# Side-chain changes in a nanobody against a bacterial aspartyl protease

Target, a bacterial aspartyl protease: MDDVGLLRTTIEVQNWELRGPRRELREALVDTGSEYTWIPRRVLEELEIVAQRLQSFEVADGRHIERHIGYALIRVAGMEAPDLVVFAEPGDMTLLGAHSLEGLNLKLDPIRRELIPAGPVITASA

Starting nanobody, numbered sequentially along the chain: EVQLVESGGGVVQPGGSLRLSCAASGFDFSTNMMYWYRQAAGIERELIASILYNGRTFYVKSVKGRFTISRDNSENTMYLQMNSLRAEDTGLYYCATLVISRSSSTASRHWGQGTLVTVSS

Predicted structure:
């Protein structure tokens, strides 16, 4: 069943090591099915974020592509966390991925279609 | 295989201190980012601090100024110094890391078994 309730959000990206300016990216796709956060390479380079290493990624059709990864500070919905980011090439989507949501202590509310704090939720005992 | 073993948990009075350790093996510790999470009963784990391979730190607001994360790359060990402990700090404390497979591009978060911290009044 397709999820027609796609959520896009504004994220801010900053160099974790040097600090410096933040860059706002509007319309990042919240994709809980993707492990990684993908940020346009040009944005990461303008922020002087270092490409740490080249990684091979398997895309949906089974092909392998290579993209650099690095580390950045991510801010979303009033929360902030450092995370691994993928240097996206032209044609790649800008994605807010599952690893970032976990670090930000955010989850997707499927009814309201918004990001909410993952904490103070009354749940069954573990 | 990746192994993370937490230690140093215990029972302490409010205002007290504890130092947690995380012994790591099975991956290149000196190039990885490390995390501390905690889990109180009945809620999801929450990130509280992280430390980059070069010592750069990050803390969530609730622990900033009270907790200090550190690492010793020569001993493959991460630490969490917890000061000014409060009742709400009670919980199971986990260390974690992301390990990226060179061959498959997947990153998987690895967890220790946790060490219990109880702040009792």

Every structure and outcome here is computed, and none comes from measurement.

## Candidate 1

Q: Binder Leu52, in CDR2, rests against target Trp16 and Tyr71. What is your best estimate: does Leu52→Ile strengthen, weaken or preserve binding?

A: Weakens, by this estimate, and the starting design remains the parent sequence. The variant has no reliable placement on the target. Isoleucine is as large as leucine but branches nearer the backbone, which probably fits the two rings less well.

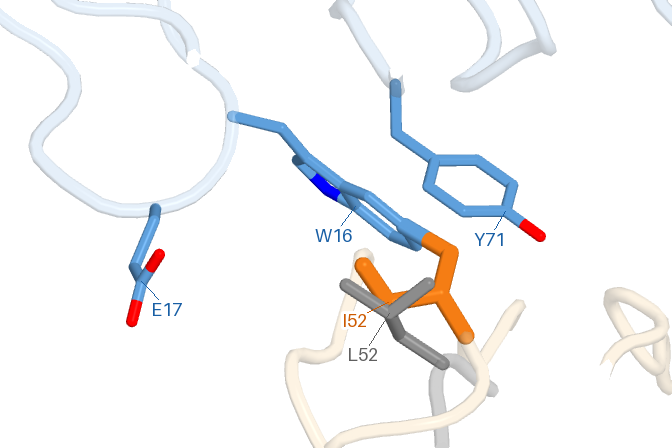
Binder Leu52→Ile beside target Trp16, Glu17 and Tyr71, with the old side chain gray, the new one orange and target residues blue. Only one of the repeated predictions is pictured each time, with dashes for its possible hydrogen bonds; the text follows the consensus of the predictions, so the two can differ.

## Candidate 2

Q: Leu52→Val alters the same binder contact with target Trp16 and Tyr71. State whether it is favourable or unfavourable for binding.

A: Strongly unfavourable, as predicted here, so Leu52 stays. No convincing complex emerges. Valine shares isoleucine's early branch and is shorter, suggesting that reach toward the aromatic rings matters.

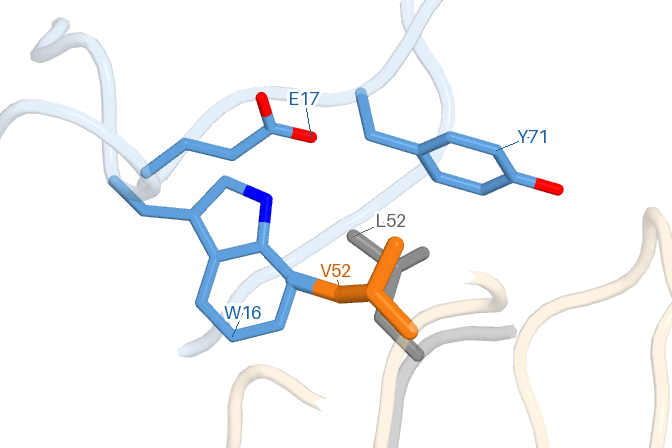
Binder Leu52→Val beside target Trp16, Glu17 and Tyr71.

## Candidate 3

Q: Binder Phe58, in CDR2, lies against target Trp16, Leu73, Glu80 and Pro82. Does Phe58→Tyr strengthen or weaken the complex?

A: It strengthens the modelled complex, and Tyr58 enters the parent sequence. The ring keeps the same neighbours, and the residue now hydrogen-bonds to target Glu80. The likely benefit is that a hydroxyl adds a polar interaction without sacrificing packing.

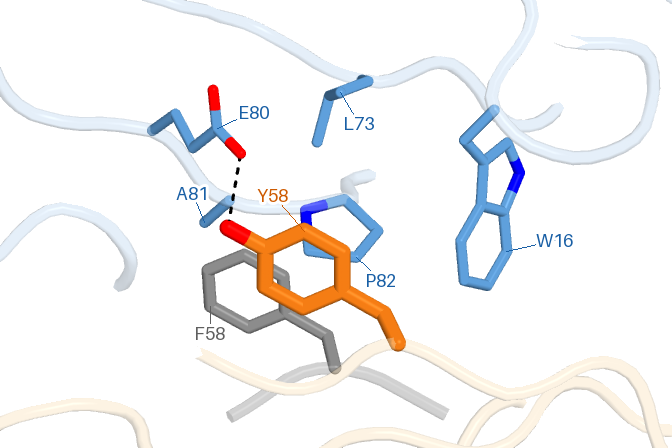
Binder Phe58→Tyr among target Trp16, Leu73, Glu80, Ala81 and Pro82.

## Candidate 4

Q: Binder Tyr53, in CDR2, hydrogen-bonds to target Gln52 and leans on both Gln52 and Tyr71. Determine whether the Tyr53→Ser variant retains, exceeds or falls short of the parent sequence's binding.

A: It falls far short in predicted binding and is dropped. Its position on the target is uncertain. Serine offers a hydroxyl too, but without the ring it presumably lacks both the reach and the packing surface.

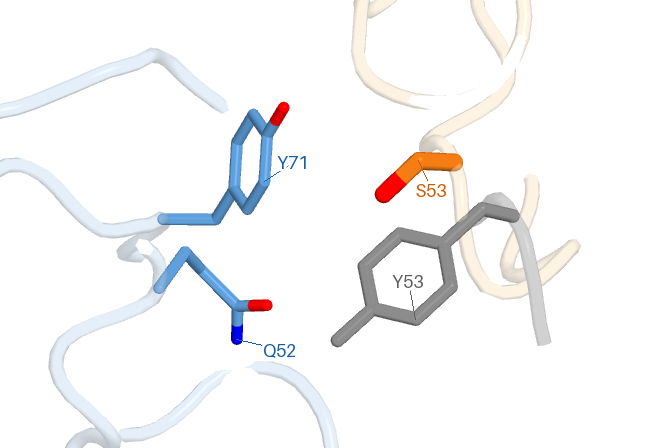
Binder Tyr53→Ser near target Gln52 and Tyr71.

## Candidate 5

Q: Binder Met33, in CDR1, nestles against target Trp16, Tyr71 and Pro82. Categorise Met33→Asp: affinity-enhancing, affinity-reducing or affinity-neutral.

A: Sharply affinity-reducing in the prediction, so Met33 stays. No dependable bound arrangement is found. Aspartate is short and charged, and stripping away its water beside this largely nonpolar patch is probably costly.

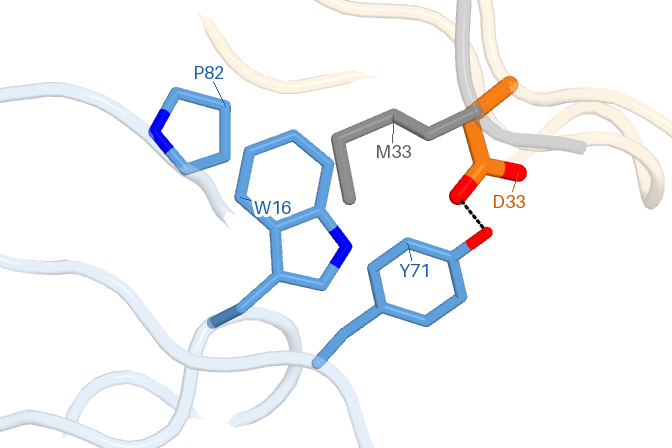
Binder Met33→Asp near target Trp16, Tyr71 and Pro82.

## Candidate 6

Q: Binder Leu52 touches target Trp16 and Tyr71, while binder Arg102, in CDR3, has no lasting target contact. Would you estimate that Leu52→Phe with Arg102→Tyr strengthens, weakens or preserves binding?

A: Strengthens, by this estimate, and both changes carry forward. Phe52 meets target Gln52 as well as Trp16 and Tyr71, while Tyr102 lies against target Arg53 and hydrogen-bonds to it. Elsewhere, binder Glu44 gains contact with target Pro117 and binder Tyr58 with target Arg19, but binder Tyr53 leaves target Tyr71. Fuller aromatic packing and the new CDR3 contact may both help; this candidate alone cannot separate them.

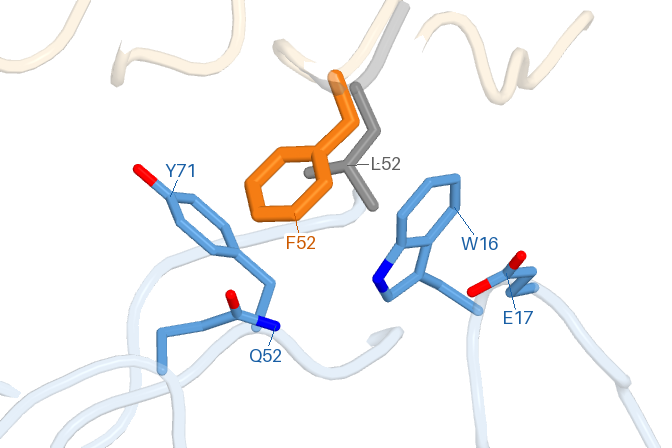
Binder Leu52→Phe among target Trp16, Glu17, Gln52 and Tyr71.

## Candidate 7

Q: Binder Phe52 now contacts target Trp16, Gln52 and Tyr71. With binder Tyr102 left in place, state whether Phe52→Leu is favourable or unfavourable.

A: It is computed to be very unfavourable, so Phe52 stays. The variant cannot be placed with confidence. This reversal isolates position 52 and suggests that the ring's broader surface matters, with Tyr102 unable to sustain the earlier gain alone.

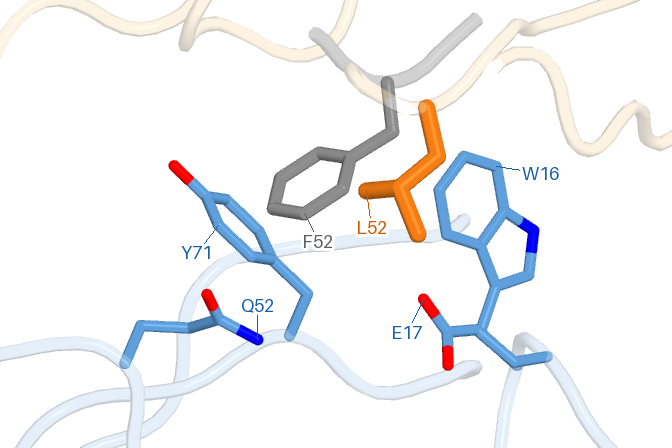
Binder Phe52→Leu among target Trp16, Glu17, Gln52 and Tyr71.

## Candidate 8

Q: In the binder's CDR2, Ser50 only grazes target Pro82, and Tyr53 hydrogen-bonds to target Gln52. Does Ser50→Tyr with Tyr53→Arg strengthen or weaken the complex?

A: The pair greatly weakens the predicted complex, and neither change is kept. No trustworthy new contacts are available. Tyrosine may crowd position 50, or arginine may be a poor substitute for the ring at 53, but the blame cannot be divided.

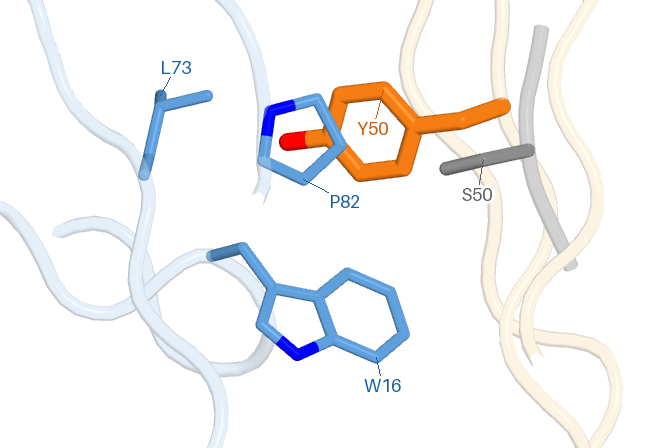
Binder Ser50→Tyr near target Trp16, Leu73 and Pro82.

## Candidate 9

Q: Binder Leu98, in CDR3, sits against target Leu84 and His99. Determine whether the Leu98→Gly variant retains, exceeds or falls short of the parent sequence's binding.

A: Its expected binding falls far short, so Leu98 stays. The model settles on no clear complex. Glycine removes the hydrophobic side chain and frees the backbone, plausibly leaving a gap and a looser loop.

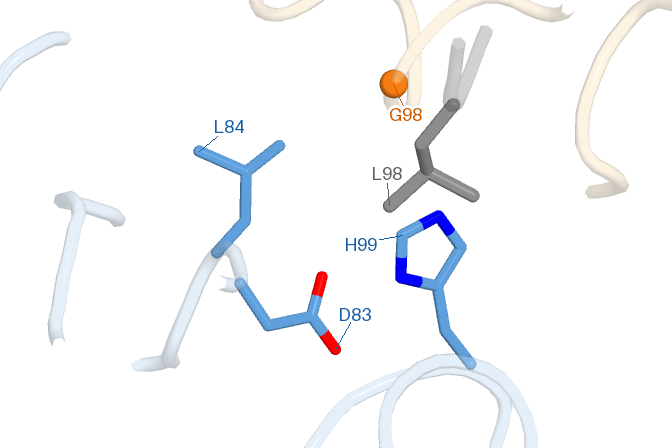
Binder Leu98→Gly near target Asp83, Leu84 and His99.

## Candidate 10

Q: Binder Ala107, in CDR3, touches target Tyr36 and hydrogen-bonds through its backbone to target Glu35 and His99. Categorise Ala107→Val: affinity-enhancing, affinity-reducing or affinity-neutral.

A: Affinity-enhancing in the model, and Val107 joins the parent sequence. It keeps the backbone bond to target Glu35, loses the one to His99, and fits against Glu35, Tyr36 and His99. Binder Ser105 gains a backbone hydrogen bond to target Tyr36, while binder Leu98 loses touch with target Leu84. Valine's extra methyl groups probably fill space that alanine leaves open.

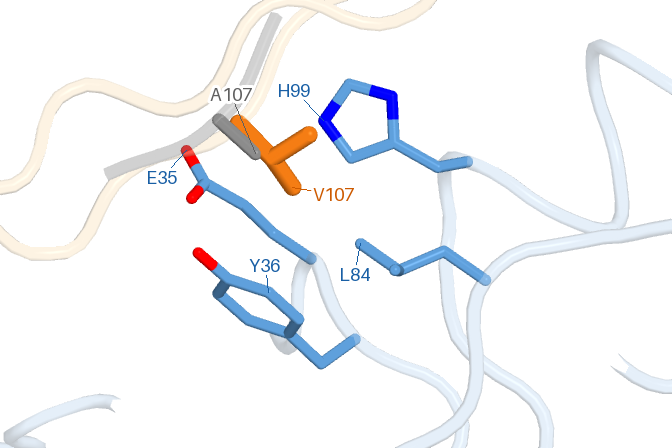
Binder Ala107→Val among target Glu35, Tyr36, Leu84 and His99.

## Candidate 11

Q: Binder Thr57, in CDR2, brushes target Trp16. Binder Ser105, in CDR3, hydrogen-bonds to the backbone of target Ser56 and, through its own backbone, to target Tyr36. By your best estimate, does Thr57→Tyr with Ser105→Thr strengthen, weaken or preserve binding?

A: Weakens it greatly, by this estimate, and both changes are discarded. The binding geometry is unresolved. A bulky ring at 57 or an added methyl at 105 could disturb its loop, though neither is tested alone.

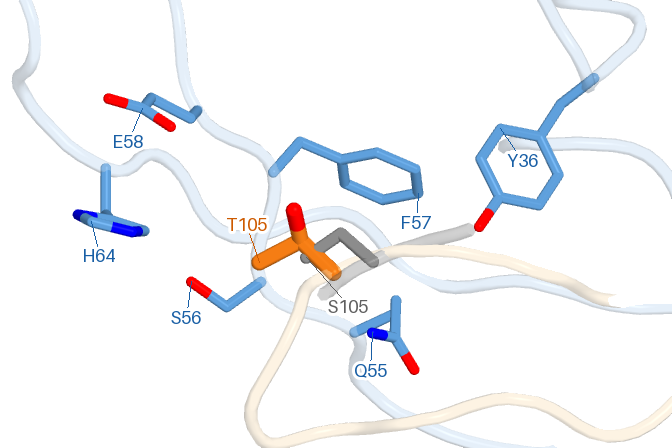
Binder Ser105→Thr near target Tyr36, Gln55, Ser56, Phe57, Glu58 and His64.

## Candidate 12

Q: Binder Arg56, in CDR2, lies along target Trp16 and Glu17 and forms a salt bridge with the latter. State whether Arg56→Tyr is favourable or unfavourable for binding.

A: Highly unfavourable in the prediction, so Arg56 stays. No credible placement results. Tyrosine could offer packing but cannot supply a positive charge, which points to the salt bridge as a likely loss.

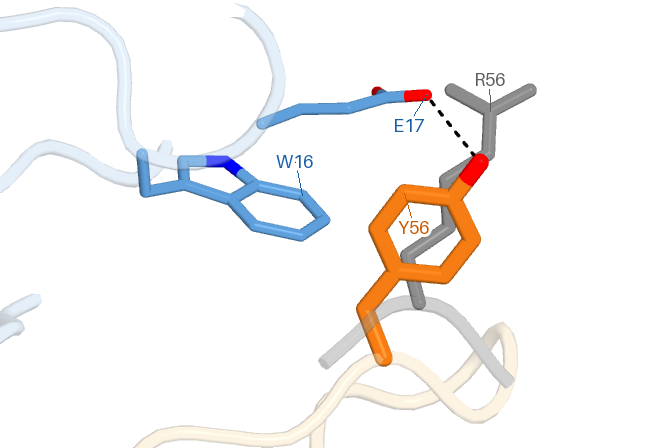
Binder Arg56→Tyr beside target Trp16 and Glu17.

## Candidate 13

Q: Binder Arg56 pairs with target Glu17 and touches Trp16. Binder Arg109, in CDR3, forms a salt bridge with target Asp83, hydrogen-bonds to the target's His99 backbone and meets its helical Glu102 and Gly103. Does Arg56→Glu with Arg109→Lys strengthen or weaken the complex?

A: The pair severely weakens the modelled complex and is rejected, with new contacts left uncertain. Glutamate may repel target Glu17, while lysine keeps the charge at 109 but offers fewer hydrogen-bonding options. Either could contribute.

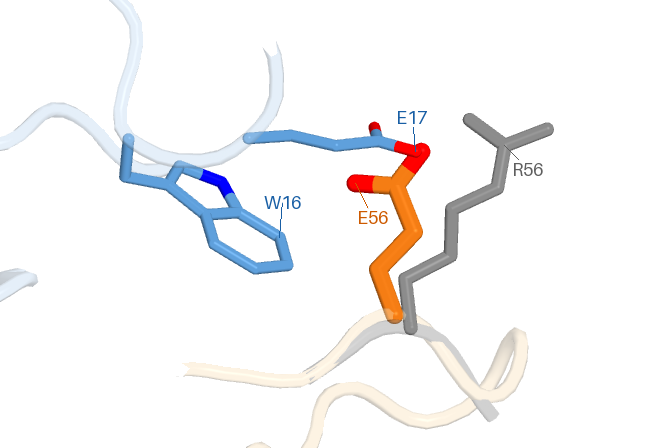
Binder Arg56→Glu, laid onto the parent sequence's pose, beside target Trp16 and Glu17.

## Candidate 14

Q: In the parent sequence carrying Val107, binder Phe52 still contacts target Trp16, Gln52 and Tyr71. Determine whether the Phe52→Leu variant retains, exceeds or falls short of that sequence's binding.

A: Its computed binding falls far short, again without a well-defined complex, and Phe52 stays. Packing in CDR3 apparently cannot make up for losing this CDR2 ring.

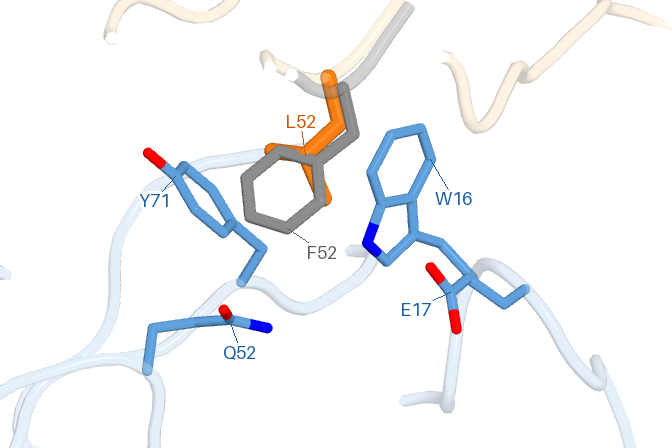
Binder Phe52→Leu beside target Trp16, Glu17, Gln52 and Tyr71.

## Candidate 15

Q: Binder Ser50 and Thr57 make only glancing contact with target Pro82 and Trp16, respectively. Categorise Ser50→Asp with Thr57→Asn: affinity-enhancing, affinity-reducing or affinity-neutral.

A: The pair is predicted to be strongly affinity-reducing and is set aside. No secure fit is found, and the faint original contacts do not explain so large a loss. A charge near the nonpolar patch or an altered CDR2 shape is a possible cause.

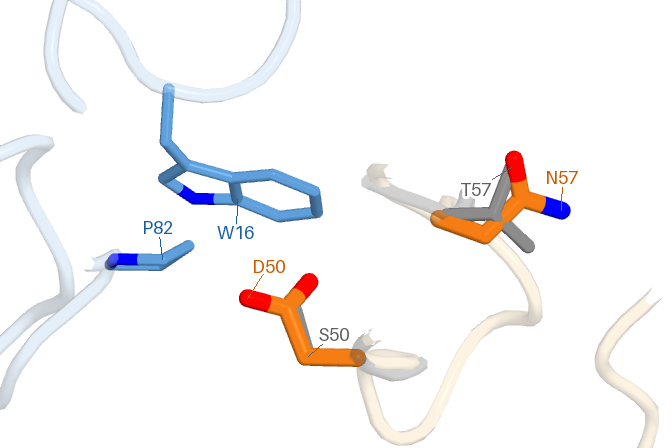
Binder Ser50→Asp and Thr57→Asn, laid onto the parent sequence's pose, near target Trp16 and Pro82.

## Candidate 16

Q: Binder Tyr58 rests on target Trp16, Leu73 and Pro82 and hydrogen-bonds to target Glu80. What is your estimate: does Tyr58→Phe strengthen, weaken or preserve binding?

A: Weakens it greatly, by this estimate, so Tyr58 stays. Removing just the hydroxyl leaves no reliable bound model. Together with candidate 3, this supports a role for the hydrogen bond to target Glu80.

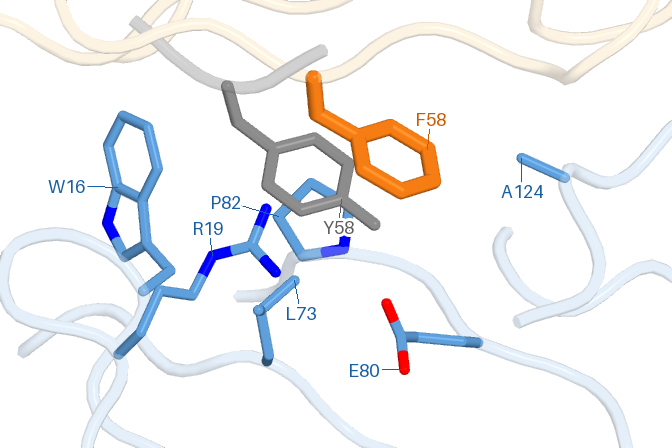
Binder Tyr58→Phe among target Trp16, Arg19, Leu73, Glu80, Pro82 and Ala124.

## Candidate 17

Q: Binder Val107 fits against target Glu35, Tyr36 and His99, with its backbone hydrogen-bonded to Glu35. State whether Val107→Gln is favourable or unfavourable for binding.

A: Very unfavourable in the model, so Val107 stays. The variant's contacts cannot be assigned. Glutamine is probably too long and polar for a site that accepts alanine and prefers valine.

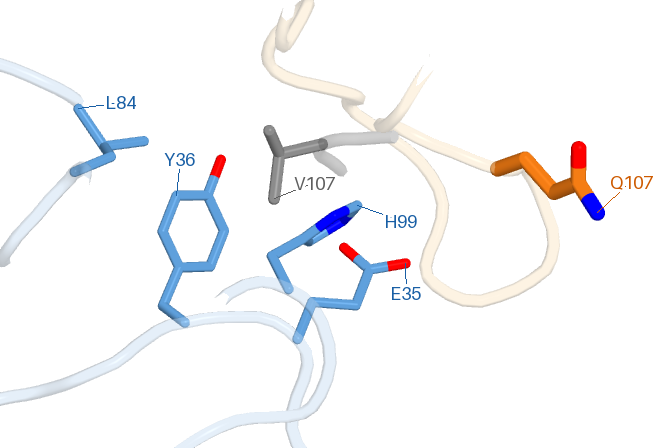
Binder Val107→Gln, laid onto the parent sequence's pose, near target Glu35, Tyr36, Leu84 and His99.

## What the predictions favour

The best design is candidate 10, which combines Leu52→Phe, Phe58→Tyr, Arg102→Tyr and Ala107→Val. It is predicted to bind far better than the starting nanobody, and its interface is modelled with confidence.

Final sequence: EVQLVESGGGVVQPGGSLRLSCAASGFDFSTNMMYWYRQAAGIERELIASIFYNGRTYYVKSVKGRFTISRDNSENTMYLQMNSLRAEDTGLYYCATLVISYSSSTVSRHWGQGTLVTVSS

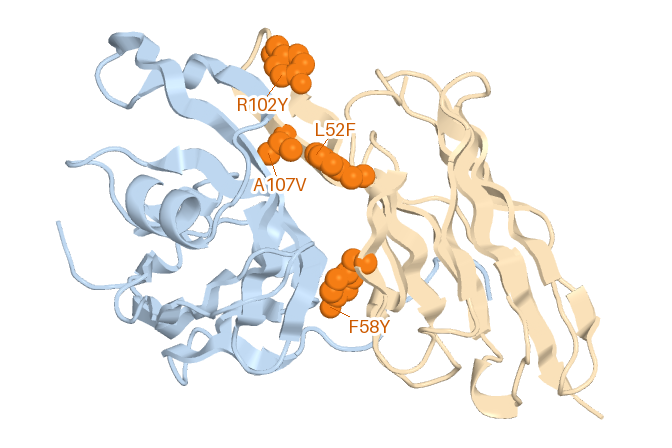
The whole final complex, with the target pale blue, the binder pale orange and side chains that differ from the start as orange spheres.

The predictions favour broad, mostly nonpolar coverage of the target patch formed by Trp16, Tyr71 and Pro82. The binder supplies it with flexible Met33 and aromatic Phe52 and Tyr58. Around that patch, polar groups need the reach and charge to meet their partners: binder Tyr58 with target Glu80, binder Tyr53 with target Gln52, and binder Arg56 with target Glu17.

In the binder's CDR3, they favour hydrophobic Leu98 against target His99 and compact Val107 against target Glu35, Tyr36 and His99. The model also links binder Tyr102 to target Arg53, binder Ser105 to target Tyr36 and Ser56, and binder Arg109 to target Asp83, although no candidate changes these binder positions singly.

On the binder, the predictions argue against aliphatic replacements for Phe52, an acid at 33, drastic shortening at 53 or 98, loss of the positive charge at 56 or the hydroxyl at 58, and a long polar side chain at 107. Positions 50 and 57 also call for caution: they hardly contact the target, yet every paired change involving them is predicted to bind far worse.